# Stepwise changes to a minibinder against a DUF4738 protein

The target was a DUF4738 domain-containing protein from Hymenobacter.

Target sequence: MKQAVLFLLVVLGCARCASPDPATSEAPAVPLPPAPSSSSTYWPVDPEIDQRDTLLPGPDRYRVRVVTTCLNDSAVLLSPVEGDTSPERLYAHNYHSKLVITRAGHPWANATLSKTLFRNHPVLQGFVPLPELALSRTAYLRRQRGEFVFYTRLGVPDSDIFVEAEVALNPATGLRVVQVMEQVNEPDEE

Starting minibinder: NSSGLTDDEVVAKLEARIAELPPGEYAGMTPFQKMKFIREVLPELGITSFREAYRFYRKLKALQ

In silico complex, binder last:
């Protein structure tokens, strides 16, 4: 089944329906021979902010907040749909996640997680270029050895290709990559 | 000049290399692993871009 292709076709179709192709609006405007008209559409058009908030049990009253928002300047160019000859360039948004931890209501640690943390990771290096990846699905997992561990995903948008990662936030030293895991086969409900 | 091959010829080469694997090994790979395999084969044909590798990944997937 072409689930990823089907979702993307719906997304691309909406972008095509919602964003008129500038090439279809013209004959190029003169006084100069114009560059070939191309348009850029960023998808989703209205990216939502994902907010997650976890209050940990125990006397320290740790609260872990994860706010994931769109980056406007690091979008990923999508591969054309098979058979589509449109000159329109479609981009998927990339994201970053702000990680904020309070202890008993007081600031404890914070960081911004972006895909650039993974720039030289061996699982990705020489194999999936960082510009082809978008960060998504960042969530708190667990506390471990005085650090807070988060899950995130780096995926090729509009595809079933991704890796999963765990990162640790240490209040003294900041973010580090704990591991990058190649995707595992999932049962066929996706 | 690396693109003297048709898409069907590239797919045939990939299928031949898949056939060299133990039965079921390619089918049991994750999409990430399949891309890695394809990206290791395609340079033999002069194809080095990630986007071309992804395009052939989709073509092979459609043949399943």
């Amino acid at each position: 089944m072409k689930q990823a292709v089907l979702f993307l076709l719906v997304v691309l179709g909406c972008a095509r329906c919602a964003s008129p192709d500038p090439a279809t609006s013209e004959a190029p405007a003169v006084p100069l021979p114009p560059a070939p008209s191309s348009s850029s559409t960023y998808w989703p058009v209205d990216p939502e902010i994902d907010q997650r908030d976890t209050l940990l049990p125990g006397p320290d009253r740790y609260r872990v907040r994860v706010v994931t928002t769109c980056l406007n300047d690091s979008a990923v160019l999508l591969s054309p749909v098979e058979g589509d000859t449109s000159p329109e360039r479609l981009y998927a948004h990339n994201y970053h996640s702000k990680l904020v931890i309070t202890r008993a209501g007081h600031p404890w640690a914070n960081a911004t997680l972006s895909k650039t943390l993974f720039r030289n990771h061996p699982v990705l290096q020489g194999f999936v270029p960082l510009p082809e990846l978008a960060l998504s699905r960042t969530a708190y997992l667990r506390r471990q050895r005085g650090e807070f561990v988060f899950y995130t995903r780096l995926g090729v948008p509009d595809s079933d290709i991704f890796v999963e990662a765990e990162v640790a936030l240490n209040p003294a030293t900041g973010l580090r990559v704990v591991q990058v895991m190649e995707q595992v086969n999932e049962p066929d409900e996706e | 000049n690396s693109s003297g091959l048709t898409d069907d010829e590239v797919v045939a080469k990939l299928e031949a290399r898949i056939a060299e694997l133990p039965p079921g090994e390619y089918a049991g790979m994750t999409p990430f692993q399949k891309m890695k395999f394809i990206r290791e084969v395609l340079p033999e044909l002069g194809i080095t871009s990630f986007r071309e590798a992804y395009r052939f990944y989709r073509k092979l997937k459609a043949l399943q």

All structures and binding outcomes here came from computation, not from experiment.

## Step 1: F32Y and R39I

In binder helix 2, F32 rested against target V123, V163 and E182, while R39 lay against target F127 and hydrogen-bonded to its backbone. The pair scored far below the starting design. The variant could not be placed reliably; a buried hydroxyl or a lost hydrogen bond may have been responsible.

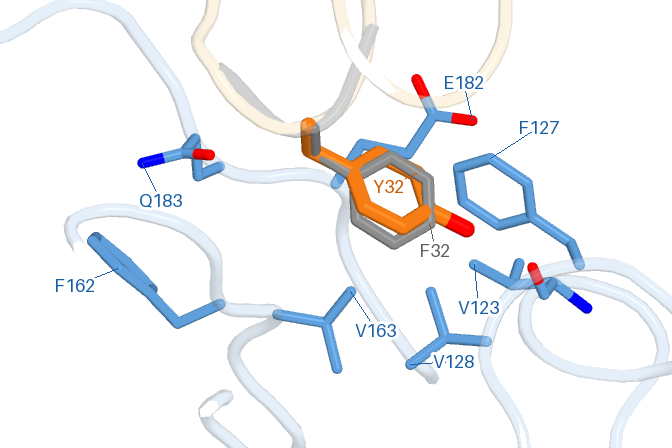
F32Y overlaid on the earlier pose, with the old side chain gray, the new one orange, and target residues including V123, V163 and E182 blue. Dashes in these pictures mark polar contacts in a single prediction; the text follows the consensus of the predictions, so the two can differ.

## Step 2: Y54E and K59H

In binder helix 3, Y54 contacted target S79, S159 and I161, and K59 grazed target E82. The prediction came out about level, so the starting design remained the current lead. E54 hydrogen-bonded to target S79, perhaps offsetting the lost ring contacts, while H59 stayed peripheral.

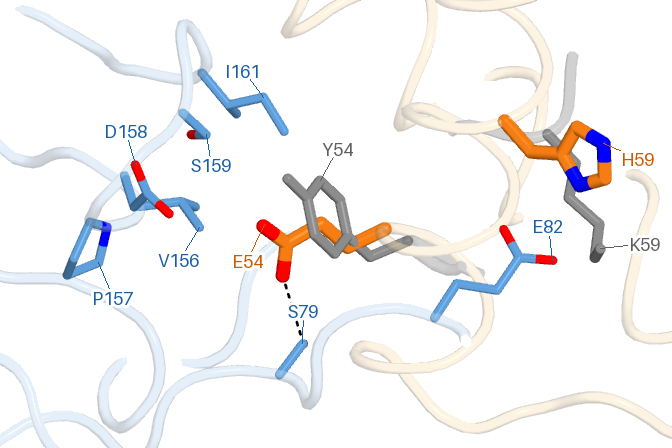
Y54E and K59H with target S79, E82, S159 and I161.

## Step 3: R39M and Y57T

Binder R39 held the backbone of target F127; Y57, in helix 3, hydrogen-bonded to target D160 and touched I161. The calculation strongly disfavored these changes and gave no dependable arrangement. Methionine cannot donate arginine's hydrogen bond, and threonine lacks tyrosine's reach, so either could have hurt.

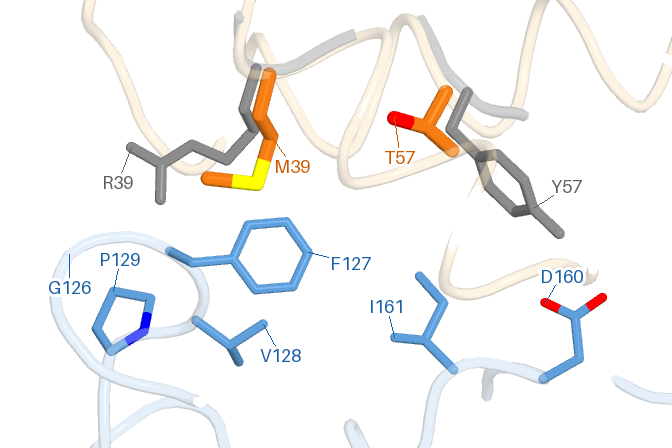
R39M and Y57T overlaid on the earlier pose, with target F127, D160 and I161.

## Step 4: R39Q and R58F

The binder's R39, partner of target F127, was changed along with helix 3 residue R58, which brushed target S79 and P80. This variant came out far behind in the prediction, its position unresolved. Glutamine may have been too short to replace arginine, though the added phenylalanine could also have contributed.

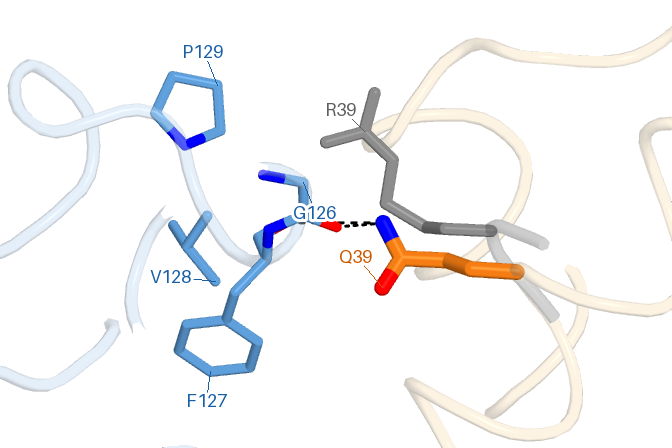
R39Q with target G126, F127, V128 and P129.

## Step 5: R51Y

R51, in binder helix 3, formed a salt bridge with target E132 and a hydrogen bond to the backbone of target L77. Tyrosine underperformed badly in silico. No trustworthy complex emerged, but a rigid, neutral ring probably could not serve both the acid and the backbone as arginine had.

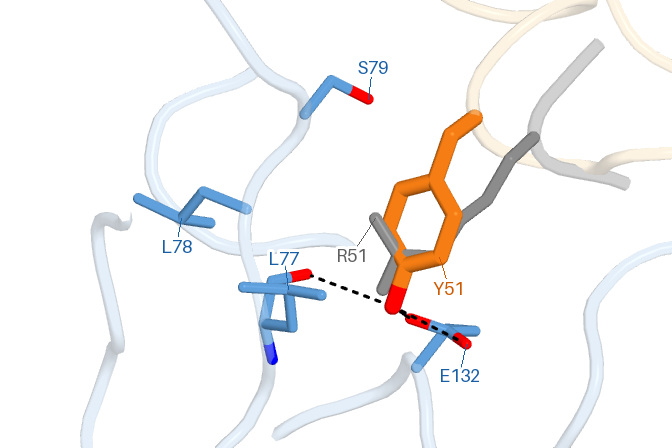
R51Y with target L77, S79 and E132.

## Step 6: R51E

This change reversed the charge of the binder residue linking target L77 and E132. The result was expected to be a weaker binder than the current lead. Its placement was uncertain, with repulsion from target E132 a plausible cause.

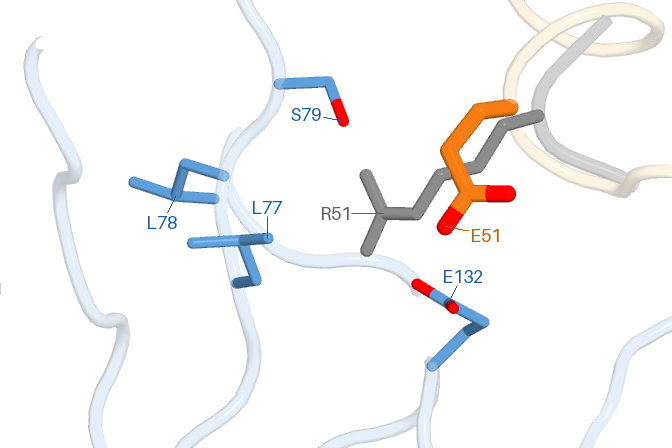
R51E with target L77, S79 and E132.

## Step 7: Q33L and M35K

On binder helix 2, Q33 skimmed target E182 and M35 leaned on target I161. The variant scored far below the current lead and had no well-defined binding mode. Putting a charged lysine against hydrophobic isoleucine may have been costly, although that change was not tested alone.

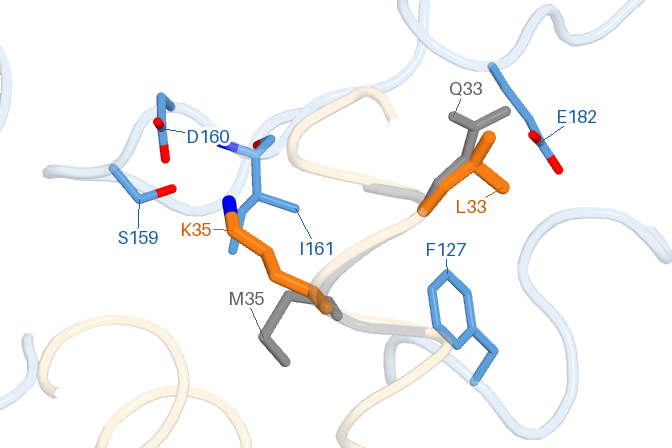
Q33L and M35K overlaid on the earlier pose, with target F127, I161 and E182.

## Step 8: R51F and Y54F

Binder R51 engaged target L77 and E132, and Y54 lay along target S79, S159 and I161. The double phenylalanine was disfavored by the calculation. Its contacts could not be assigned, but the earlier single changes suggested that losing R51 was enough to explain the drop.

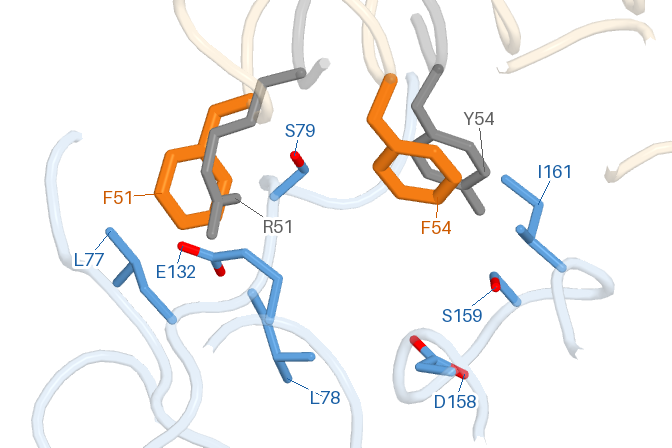
R51F and Y54F with target L77, S79, E132 and I161.

## Step 9: P31G and Q33R

At the start of binder helix 2, P31 pressed against target D160, I161 and Q183, while Q33 only just reached target E182. The pair came out ahead in the prediction and became the current lead.

G31 kept faint contact with target D160 and I161, and R33 grazed target Q183. Elsewhere, binder Y54 gained contact with target V156. The light local contacts did not explain the gain; removing the rigid proline may have let the helices settle differently, but neither change was isolated.

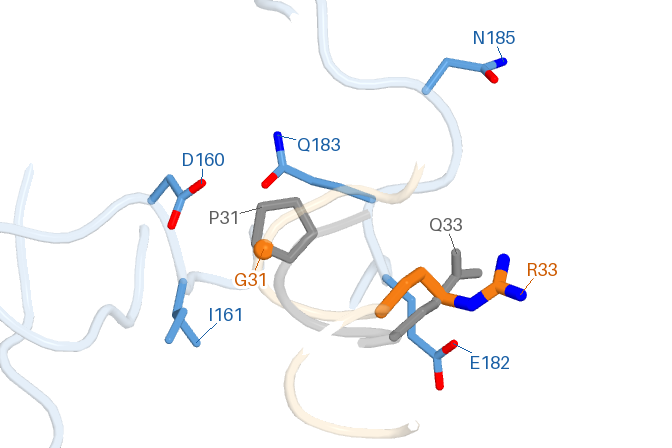
P31G and Q33R with target D160, I161, E182 and Q183.

## Step 10: F50Y and K59G

In helix 3 of the current lead, F50 sat against target V128, P129 and E132, and K59 formed a salt bridge with target E82. The changes underperformed in silico. Y50 kept the same neighbors, but G59 lost the salt bridge, and another between binder K36 and target E182 disappeared. Those losses, or glycine's tendency to loosen helices, may have mattered.

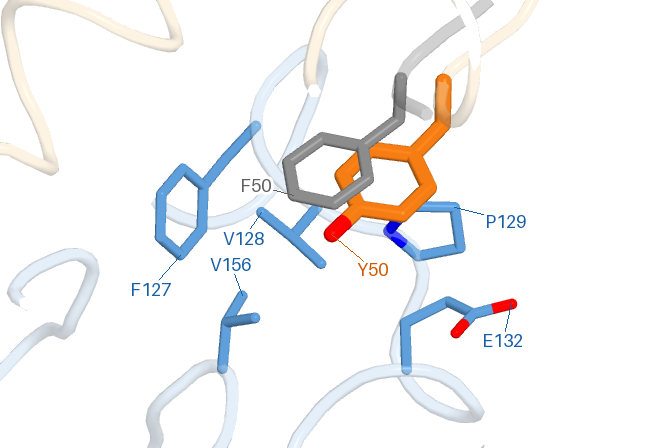
F50Y with target V128, P129 and E132.

## Step 11: R51I

Binder R51 still connected target E132 with the L77 backbone. With isoleucine there, the design scored below the current lead. I51 touched target L77 but made neither the hydrogen bond nor the salt bridge, and binder R39 lost its packing against target F127. Hydrophobic contact apparently could not replace the polar links.

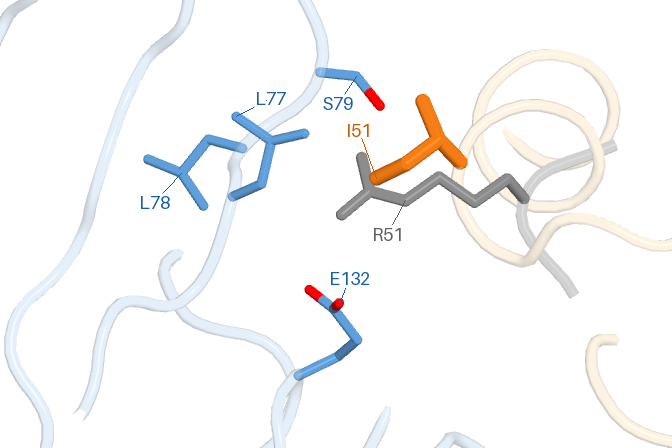
R51I with target L77, S79 and E132.

## Step 12: R39E and Y57F

Both binder residues supplied hydrogen bonds, R39 to the backbone of target F127 and Y57 to target D160. The variant was expected to be a much weaker binder. It found no reliable position, possibly because neither new side chain could donate those bonds.

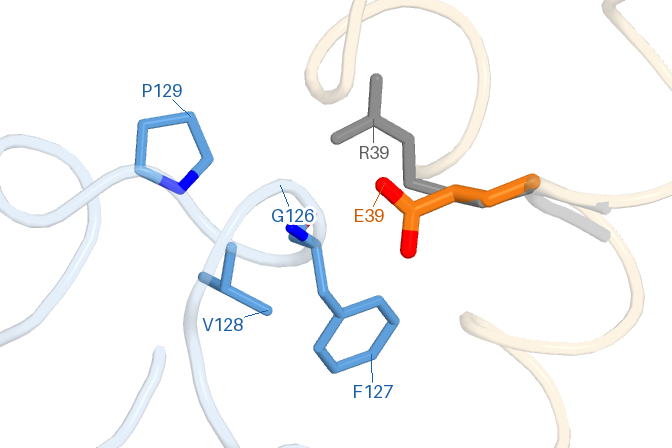
R39E overlaid on the earlier pose, with target G126, F127, V128 and P129.

## Step 13: T30S and M35A

T30, in the binder loop before helix 2, lay along target Q183 through E186 and hydrogen-bonded to the Q183 backbone. Binder M35 contacted target F127 and I161. The calculation favored the pair, and both changes joined the current lead.

S30 kept the hydrogen bond and added a backbone-to-backbone one with target V184, while A35 still reached both hydrophobic partners. Binder F50 gained target F127 and V156, and R51 bonded to target S79, although K36 lost its salt bridge to target E182. Together, the smaller side chains may have allowed a closer fit.

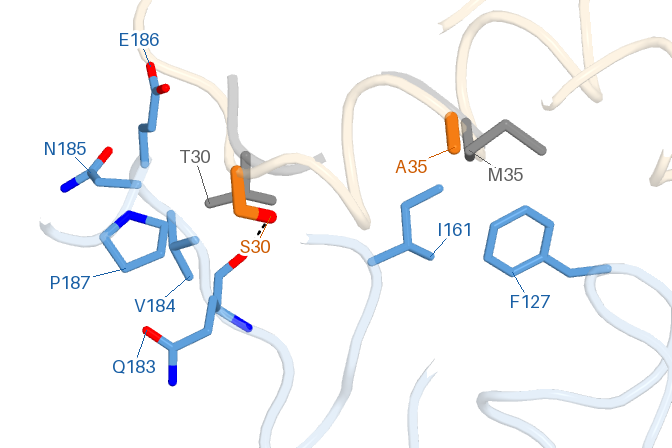
T30S and M35A with target F127, I161, Q183 and V184.

## Step 14: Y54L

Binder Y54 spread across target S79, V156, S159 and I161. Leucine outperformed it in silico and was carried forward. L54 touched only target V156, while binder R58 moved its hydrogen bond from the backbone of target P80 to that of D158. Since glutamate had been tolerated alongside K59H, the ring seemed dispensable, and a smaller hydrophobic group perhaps fitted better beside the valine.

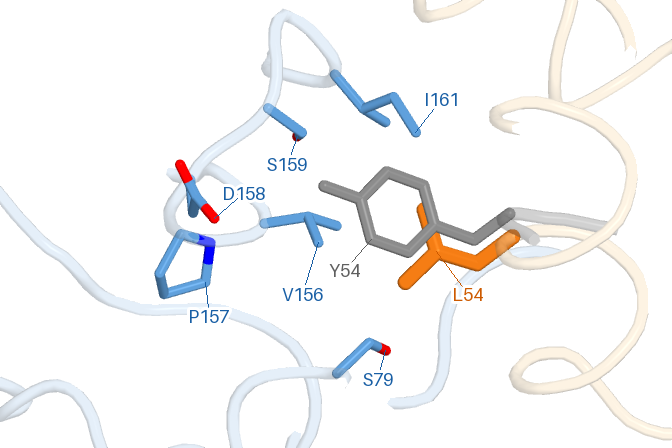
Y54L with target S79, V156, D158 and I161.

## Step 15: Y57V and R58L

These binder neighbors hydrogen-bonded to one target loop, Y57 at D160 and R58 at the D158 backbone. The variant fell far behind the current lead in the prediction. No credible arrangement emerged, probably because two aliphatic side chains offered this acidic loop no polar partner.

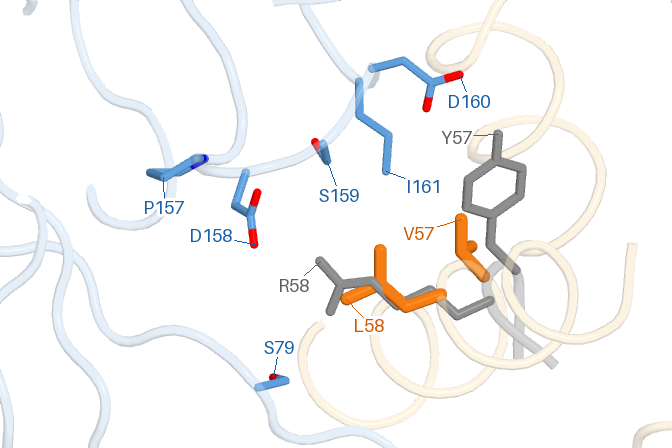
Y57V and R58L with target D158, D160 and I161.

## Step 16: R51E and R58K

Binder R51 engaged target L77, S79 and E132, while R58 held the backbone of target D158. The pair scored below the current lead and was dropped. K58 kept its hydrogen bond and added a salt bridge with target D158, but E51 lost arginine's bonds and sat near the like charge of target E132. That likely outweighed any benefit from lysine.

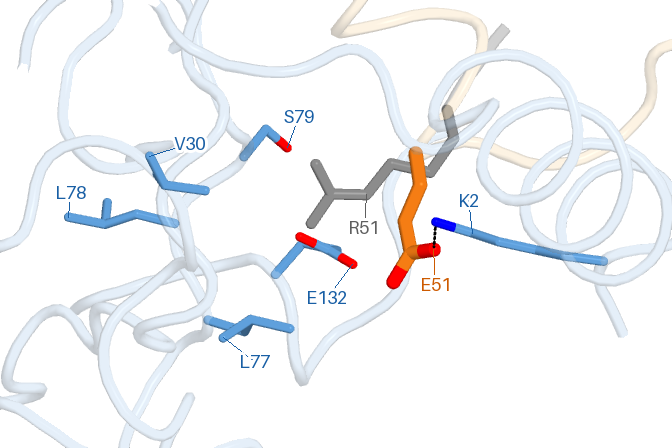
R51E with target L77, S79 and E132.

## The final design

The best design came from step 14 and carried T30S, P31G, Q33R, M35A and Y54L. It was expected to be a far stronger binder than the start. Its interface was confidently modelled and included a salt bridge from binder R33 to target E182.

Final sequence: NSSGLTDDEVVAKLEARIAELPPGEYAGMSGFRKAKFIREVLPELGITSFREALRFYRKLKALQ

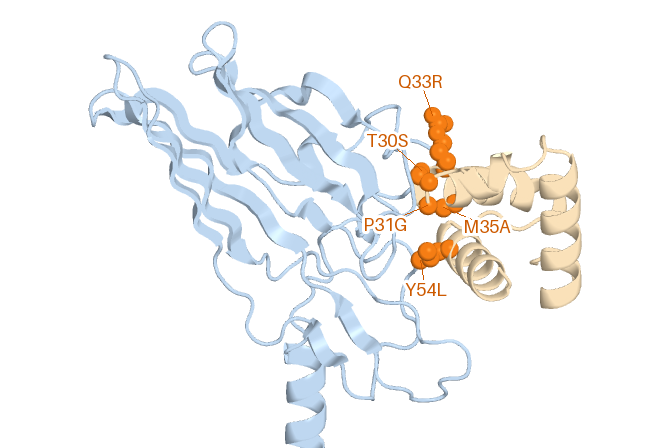
The final complex, with the target pale blue, the binder pale orange, and side chains differing from the start as orange spheres.

## What this target wants from a binder

The predictions favored a hydrophobic center, with binder F32 against target V123, F127 and V163, and binder F50 against target F127, V128, P129 and V156. Nearby they preferred smaller binder residues: leucine at 54 and, within paired changes, serine at 30, glycine at 31 and alanine at 35.

Around that center, the favored design met the target's acids and backbone with positive charges and hydrogen-bond donors. Binder R51, facing target E132, had the clearest support, since aromatic, aliphatic and acidic replacements all underperformed. Binder Y57 and K61 engaged target D160, while R33, R58 and K59 met target E182, D158 and E82, respectively.

The calculations argued against replacing binder R51 and, with less certainty because those changes came in pairs, against replacing R39 beside target F127, removing the Y57 hydroxyl, or putting a charge at binder position 35.